A lysine on an exposed strand was the landmark of this site, its long, positively charged side chain lying among aromatic neighbors, with a helix running alongside. It belonged to 7,8-dihydroneopterin aldolase from Bacteroidales, an enzyme of folate biosynthesis, and the binder was a nanobody. Every structure and binding effect described here was computed, and nothing was measured.

The target sequence was: MQIELKQMKFYAYHGVMEQERKVGNNFLVDIGLETDAEQSVISDDLSDTISYADVFQIVQAEMQIPSKLLEHVCGRIISAIHERWETQVRSVDVRLAKLNPPFGGDVKEAAVRIKRVFQSV

The starting nanobody was: QVQLVESGGGLVQAGGSLRLSCAASGRSVSDFVMAWFRQAPGKEREFVAAVGWFDYTNYADSVKGRFTISRDNAKNTVFLQMNSLKPEDTAVYYCAAFDFVYADYHEENADYWGQGTQVTVSS

Here is the predicted structure of the unmutated complex.
Amino acid sequence: MQIELKQMKFYAYHGVMEQERKVGNNFLVDIGLETDAEQSVISDDLSDTISYADVFQIVQAEMQIPSKLLEHVCGRIISAIHERWETQVRSVDVRLAKLNPPFGGDVKEAAVRIKRVFQSV
Amino acid sequence: QVQLVESGGGLVQAGGSLRLSCAASGRSVSDFVMAWFRQAPGKEREFVAAVGWFDYTNYADSVKGRFTISRDNAKNTVFLQMNSLKPEDTAVYYCAAFDFVYADYHEENADYWGQGTQVTVSS
Repeated sequence: MQIELKQMKFYAYHGVMEQERKVGNNFLVDIGLETDAEQSVISDDLSDTISYADVFQIVQAEMQIPSKLLEHVCGRIISAIHERWETQVRSVDVRLAKLNPPFGGDVKEAAVRIKRVFQSV
Repeated sequence: QVQLVESGGGLVQAGGSLRLSCAASGRSVSDFVMAWFRQAPGKEREFVAAVGWFDYTNYADSVKGRFTISRDNAKNTVFLQMNSLKPEDTAVYYCAAFDFVYADYHEENADYWGQGTQVTVSS
């Protein structure tokens, strides 16, 4: 089963330049999860599924911690999601986009995308 | 084109309750983090409460356990239920909308504001 949260909007302070970490910028986060939550399809039980609200809260918590590199933020998000649902999550796919990056030119966004696949325990 | 209109303010005795409403037009309240701020005479506007996506809520420490923020997407309206009111809660209450999620919500970061509604708590 695939679970997706798309276009989550955050104001955050990630960036290589010191001014970016002081002033901040607009970011978009997209998350995709692959799960073995076949039980929730059958049971309609909340304990058998991954909550969208809990995923959002994890992303929000990691976005509040500044990093220089966007891939470092993606790594923290992936690790936090995997730690929370170690046995249920098979993969986490994260896209983190900085909107209107401050290095000039007509660039609408600069993005990093990382997908990690975890082995069954 | 977003307009926010507050209502439900008034005079109430200490220990009483009021429910504020913020009606939005132009865009859905579900598109924003919706917030309440307040400004007492001679003070800066301060954060009170916010409700975001998935009904995630934040409260100022001074109102936790007494105030509840909620929204009704069908009515395009945000509410602030204020219980156990104190004279210190006397202020103009403002509805605000934020396009992005912030760690802390400050008045200078709001994208839209309402006109405010007066709440007066008598001792």

With each chain numbered sequentially, rather than by an antibody scheme, that lysine was the target's Lys9. In the nanobody's CDR3, Phe100 rested against the target's Lys9, Phe10, Asn26 and Leu99, while Val101 made backbone hydrogen bonds with Lys9 and Tyr11. Binder Tyr102 leaned on Tyr11, and Ala103 on the target's Gln64. From CDR2, Trp53, Phe54 and Tyr56 covered the target helix around Phe56 and Gln57. Every mutation that follows was in the nanobody.

The first mutant, F100Y+Y102N, underperformed the starting design in silico. It could not be placed reliably on the target. A hydroxyl had been added to the ring beside the target's Phe10 and Leu99, and the ring against Tyr11 had become a small amide; either could have disturbed the nonpolar packing.

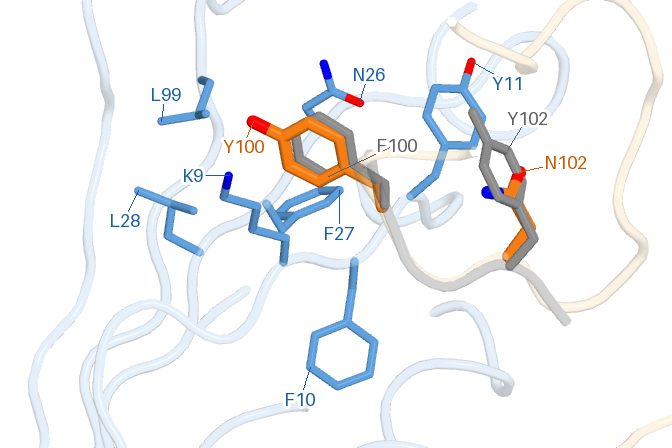
F100Y+Y102N near the target's Phe10, Tyr11 and Leu99, with old side chains in gray, new ones in orange and target residues in blue. These views use one predicted model apiece and draw its polar contacts as dashes; a bond that most other predictions lack is treated as absent in the text.

V101T+Y102D was predicted to bind far worse, again with no dependable pose. Binder Val101 had touched the target's Phe10 and Gln60, and threonine kept its shape but made it more polar. Aspartate, meanwhile, offered a charge where the target's Tyr11 had met an aromatic ring.

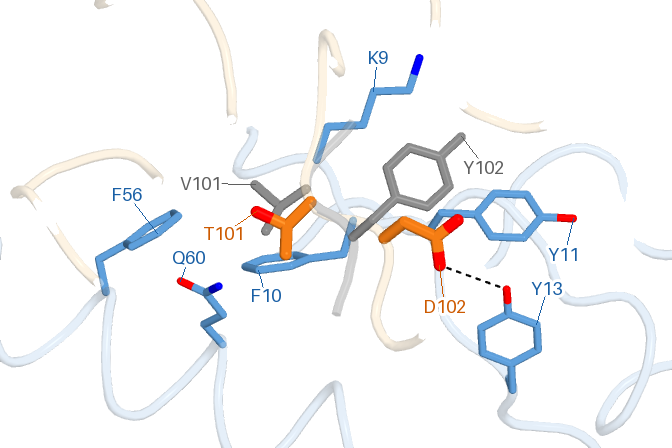
V101T+Y102D with the target's Phe10, Tyr11 and Gln60.

For W53Y+F100S, the predicted effect was positive. Binder Tyr53 kept the contact with the target's Phe56 but let go of Lys9. Ser100 gave up the target's Leu99, yet reached Tyr11 and hydrogen-bonded to Asn26. Binder Val101 also gained the target's Phe56, and Arg27 in CDR1 no longer sat near the like-charged Lys9. Smaller side chains may have let the loops settle better, although neither mutation could be credited alone. This became the current lead.

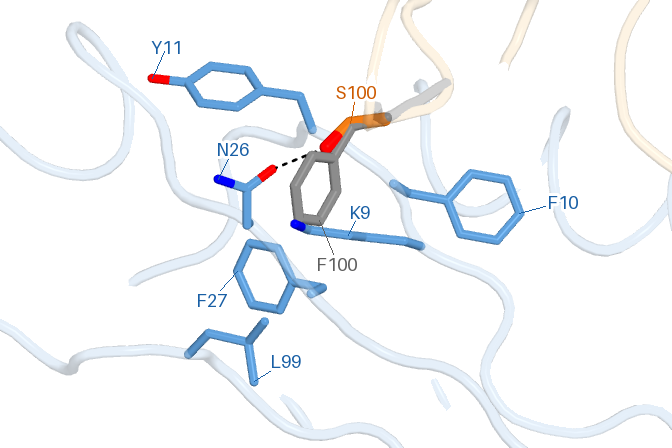
F100S among the target's Lys9, Phe10, Tyr11 and Asn26.

S100G+Y102E fell far below that lead in silico, and its position on the target was uncertain. Glycine removed the hydroxyl available to the target's Asn26 and probably loosened CDR3, while glutamate replaced the ring that had lain against Tyr11.

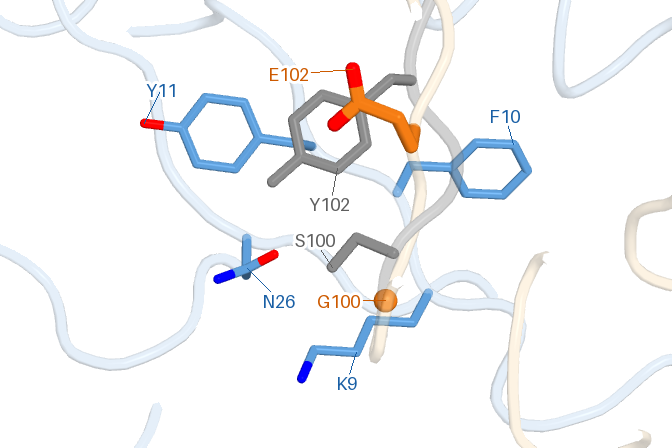
S100G+Y102E laid onto the earlier design's pose, beside the target's Tyr11 and Asn26.

The predicted effect of S100Y+V101W was strongly negative. No convincing complex emerged. Binder Val101 had fitted against the target's Phe10, Phe56 and Gln60 while pairing with the strand, so an indole there, next to a new tyrosine, may have crowded the backbones apart.

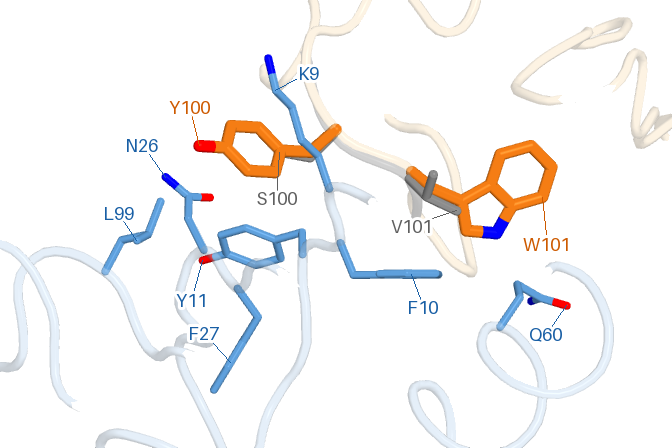
S100Y+V101W with the target's Lys9, Phe10, Tyr11 and Gln60.

In CDR2, F54T+Y56S was also predicted to bind much worse. Binder Phe54 had covered the target's Leu5, Tyr52, Ala53 and Phe56, and binder Tyr56 had met Gln57. Two small polar residues probably left too little surface to hold that helix, and the model found no reliable pose.

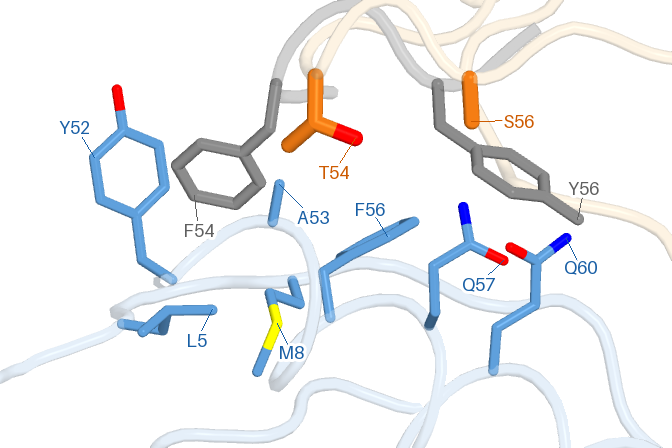
F54T+Y56S facing the target's Tyr52, Ala53, Phe56 and Gln57.

Y53I+D99E underperformed by a wide margin in silico, likewise without a trustworthy placement. Branched isoleucine may have been a poor substitute for the flat ring against the target's Phe56. The other mutation lengthened an acidic CDR3 side chain that had only grazed the target's Lys9.

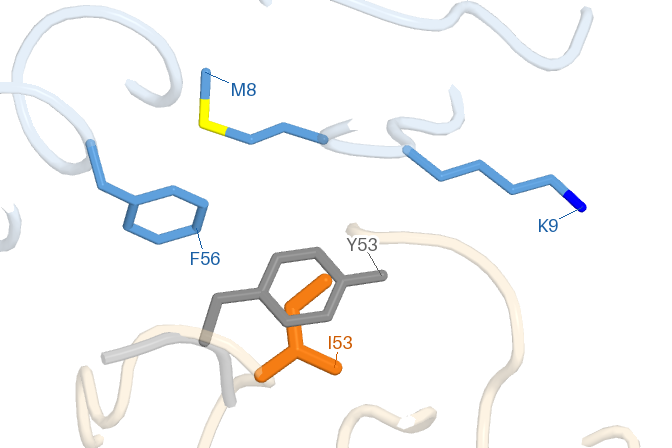
Y53I laid onto the earlier design's pose, near the target's Lys9 and Phe56.

D99E+S100W was predicted to bind better and took over as the current lead, keeping Tyr53. Binder Glu99, one methylene longer than aspartate, now formed a salt bridge with the target's Lys9. Trp100 lost the serine's hydrogen bond and its Tyr11 contact, but spread across the target's Lys9, Phe10, Asn26, Leu28 and Leu99, a broad surface suited to an indole. Together these apparently outweighed the loss of binder Phe54's contact with Leu5 and Val101's with Phe56. They also cast suspicion on isoleucine in the preceding mutant.

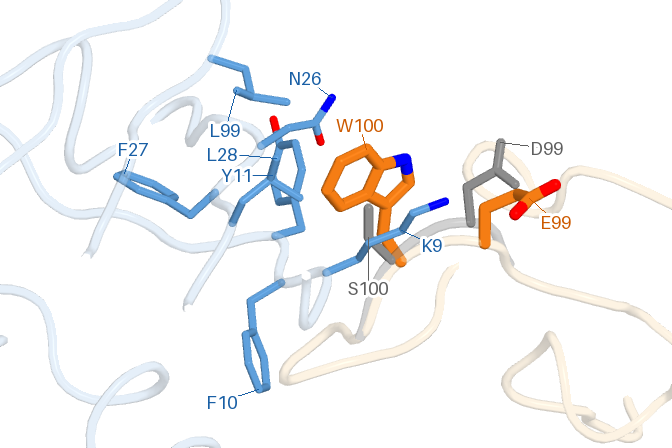
D99E+S100W with the target's Lys9, Phe10, Asn26, Leu28 and Leu99.

With F54W+Y102I, the predicted effect was sharply negative, and the pose became uncertain. Tryptophan may have been too large for the space binder Phe54 occupied by the target's Tyr52, Ala53 and Phe56. Alternatively, isoleucine, though hydrophobic, may have lacked the flat face to meet the target's Tyr11.

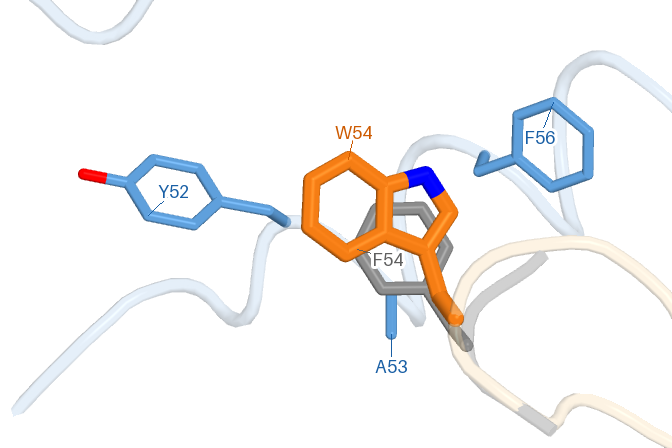
F54W beside the target's Tyr52, Ala53 and Phe56.

Y56S+E99R left predicted binding essentially unchanged, and the lead stayed. Binder Tyr56 had been touching the target's Gln57 and Ala53, with a hydrogen bond to the latter's backbone; serine held no lasting contact. Arg99 surrendered the salt bridge and merely brushed Lys9. The contacts did not explain why these losses cost so little, but neither interaction appeared essential.

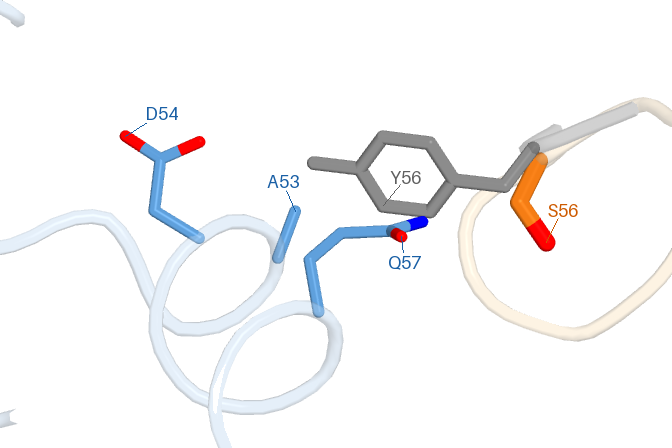
Y56S opposite the target's Ala53 and Gln57.

The conservative pair Y53F+V101T underperformed in silico. Binder Phe53 still met the target's Phe56. Thr101 preserved the strand pairing and the Phe10 and Gln60 contacts, exchanging packing against Lys9 for an extra hydrogen bond to its backbone. Burying a hydroxyl may have cost more than that bond repaid, or the lost tyrosine hydroxyl may have mattered.

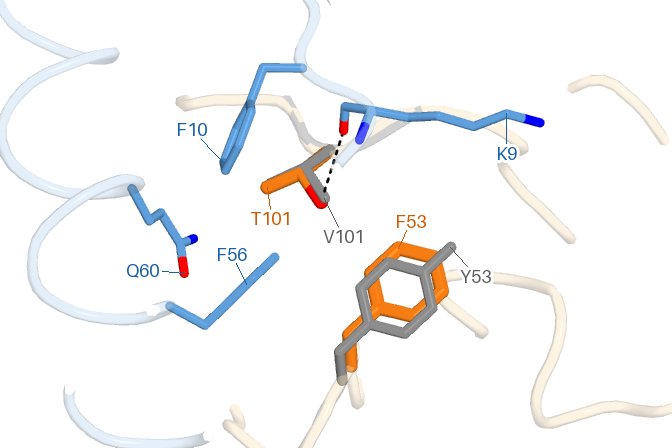
Y53F+V101T with the target's Lys9, Phe10, Phe56 and Gln60.

Y56M+D104E outperformed the current lead in silico and replaced it. Binder Met56 relinquished the target's Ala53 but lay against Phe56 as well as Gln57, as a flexible, nonpolar chain readily could. Position 104 in CDR3 had no persistent target contact before or after. Methionine was thus the more visible explanation, though an indirect contribution from glutamate remained possible.

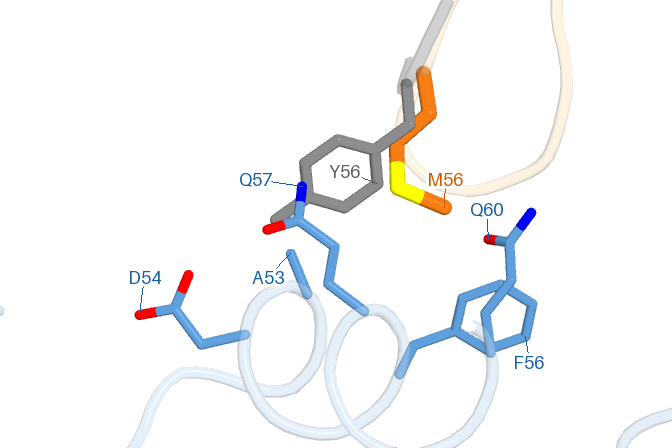
Y56M against the target's Ala53, Phe56 and Gln57.

M56Y+Y102F was predicted to bind far worse. The restored binder tyrosine touched the target's Gln57 but not Phe56, while Phe102 maintained the contact with Tyr11. Losing the Phe56 contact fitted the direction of the change, although it hardly explained its size.

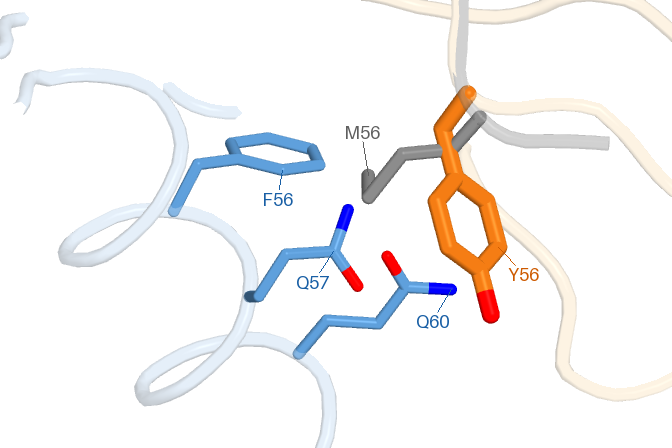
M56Y near the target's Phe56, Gln57 and Gln60.

M56V+W100F had a negative predicted effect. Valine still reached the target's Phe56 and Gln57, but binder Phe100 fell short of Leu28. Elsewhere, binder Tyr53 gained the target's Met8 and a hydrogen bond to the Lys9 backbone, and Phe54 regained Leu5. These additions evidently did not compensate, perhaps because the shorter side chains fitted less snugly.

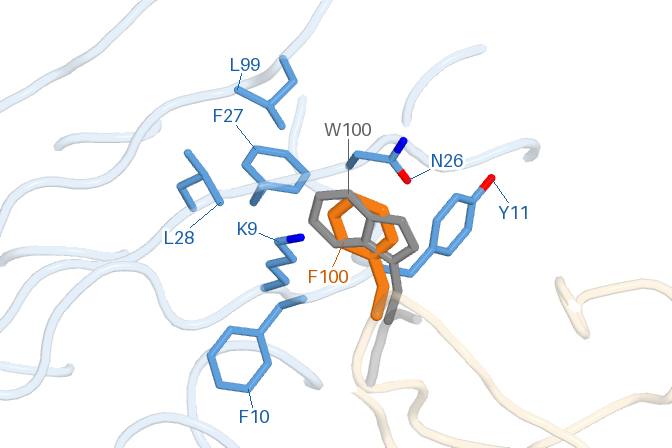
W100F with the target's Phe10, Asn26, Leu28 and Leu99.

M56N+Y102S also came out behind the lead in silico. Binder Asn56 left the target's Phe56 and Gln57 and only skimmed Gln60, while Ser102 made glancing contact with Tyr11 and Gln64. Binder Trp100 picked up Tyr11, but two small polar groups apparently could not replace the lost packing.

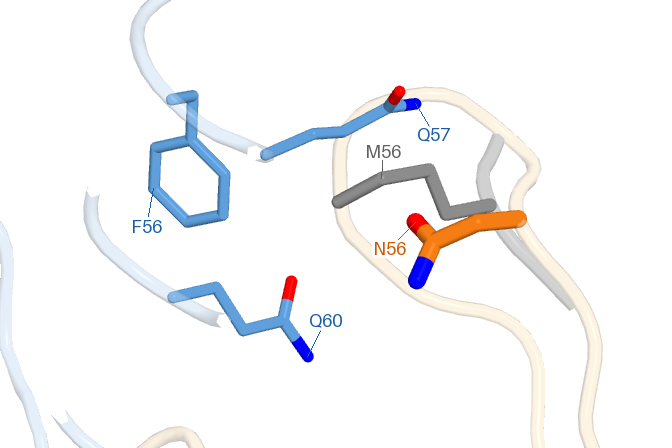
M56N beside the target's Phe56, Gln57 and Gln60.

W100S+Y102R was predicted to bind much worse, with no credible pose. The indole spanning the target's Phe10, Leu28 and Leu99 was gone, as was the ring on Tyr11. Since an earlier lead had carried Ser100, arginine or the combined loss seemed a likelier cause than serine alone.

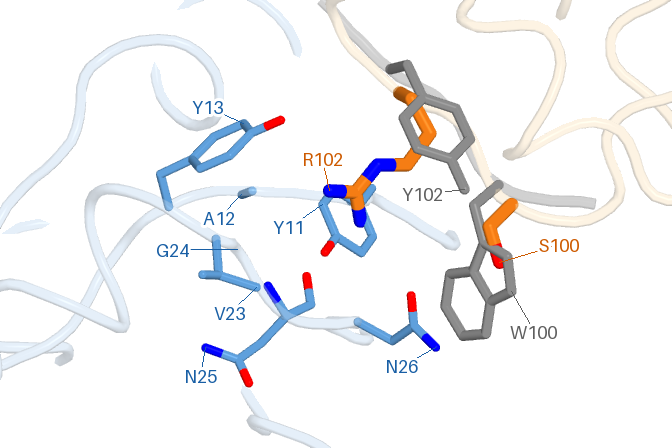
W100S+Y102R laid onto the earlier design's pose, near the target's Tyr11, Tyr13 and Asn26.

W100F+Y102F performed about as well as the current lead in silico and did not displace it. Binder Phe100 lost only the target's Leu28, and Phe102 stayed on Tyr11. Both phenylalanines seemed tolerable, which suggested that position 56 had driven the declines when each was paired with a mutation there.

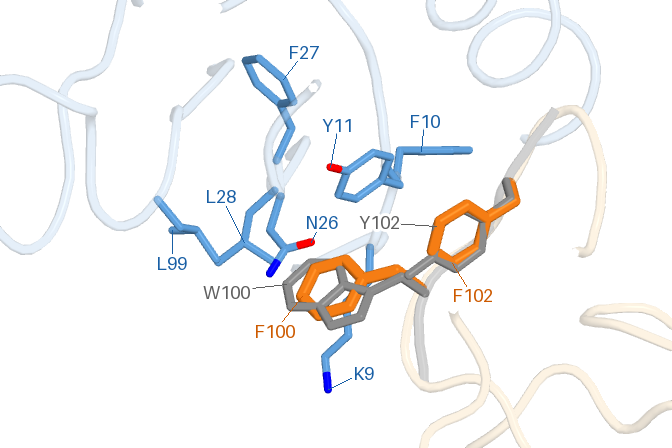
W100F+Y102F among the target's Phe10, Tyr11, Leu28 and Leu99.

The best design overall therefore carried W53Y+Y56M+D99E+F100W+D104E. It was predicted to bind far better than the starting nanobody, with a confidently modelled interface.

Its sequence was: QVQLVESGGGLVQAGGSLRLSCAASGRSVSDFVMAWFRQAPGKEREFVAAVGYFDMTNYADSVKGRFTISRDNAKNTVFLQMNSLKPEDTAVYYCAAFEWVYAEYHEENADYWGQGTQVTVSS

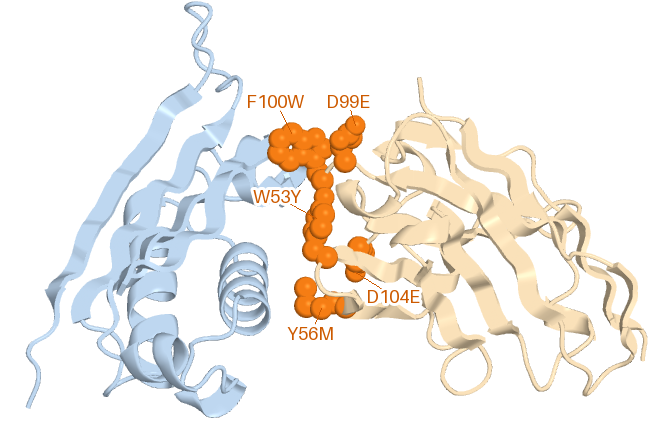
The whole final complex, with the target in pale blue, the binder in pale orange and side chains differing from the start as orange spheres.

Along the target's strand, the predictions favored a compact, nonpolar valine at binder position 101, its backbone paired with Lys9 and Tyr11, flanked by aromatic rings. At binder position 100, tryptophan covered the target's Phe10, Asn26, Leu28 and Leu99; phenylalanine could stand in, and serine served in one setting. At position 102, tyrosine, or in one pairing phenylalanine, suited the target's Tyr11. Binder Glu99 complemented Lys9, though that salt bridge appeared dispensable.

Along the helix, the predictions favored a nonpolar cluster around the target's Phe56, made of binder Tyr53, Phe54 and a flexible Met56. They disfavored every mutant that removed the ring at binder position 53 or 102, replaced Phe54 or Val101, or put tyrosine or glycine at position 100, although each of those mutations came with a partner that may have shared the cost.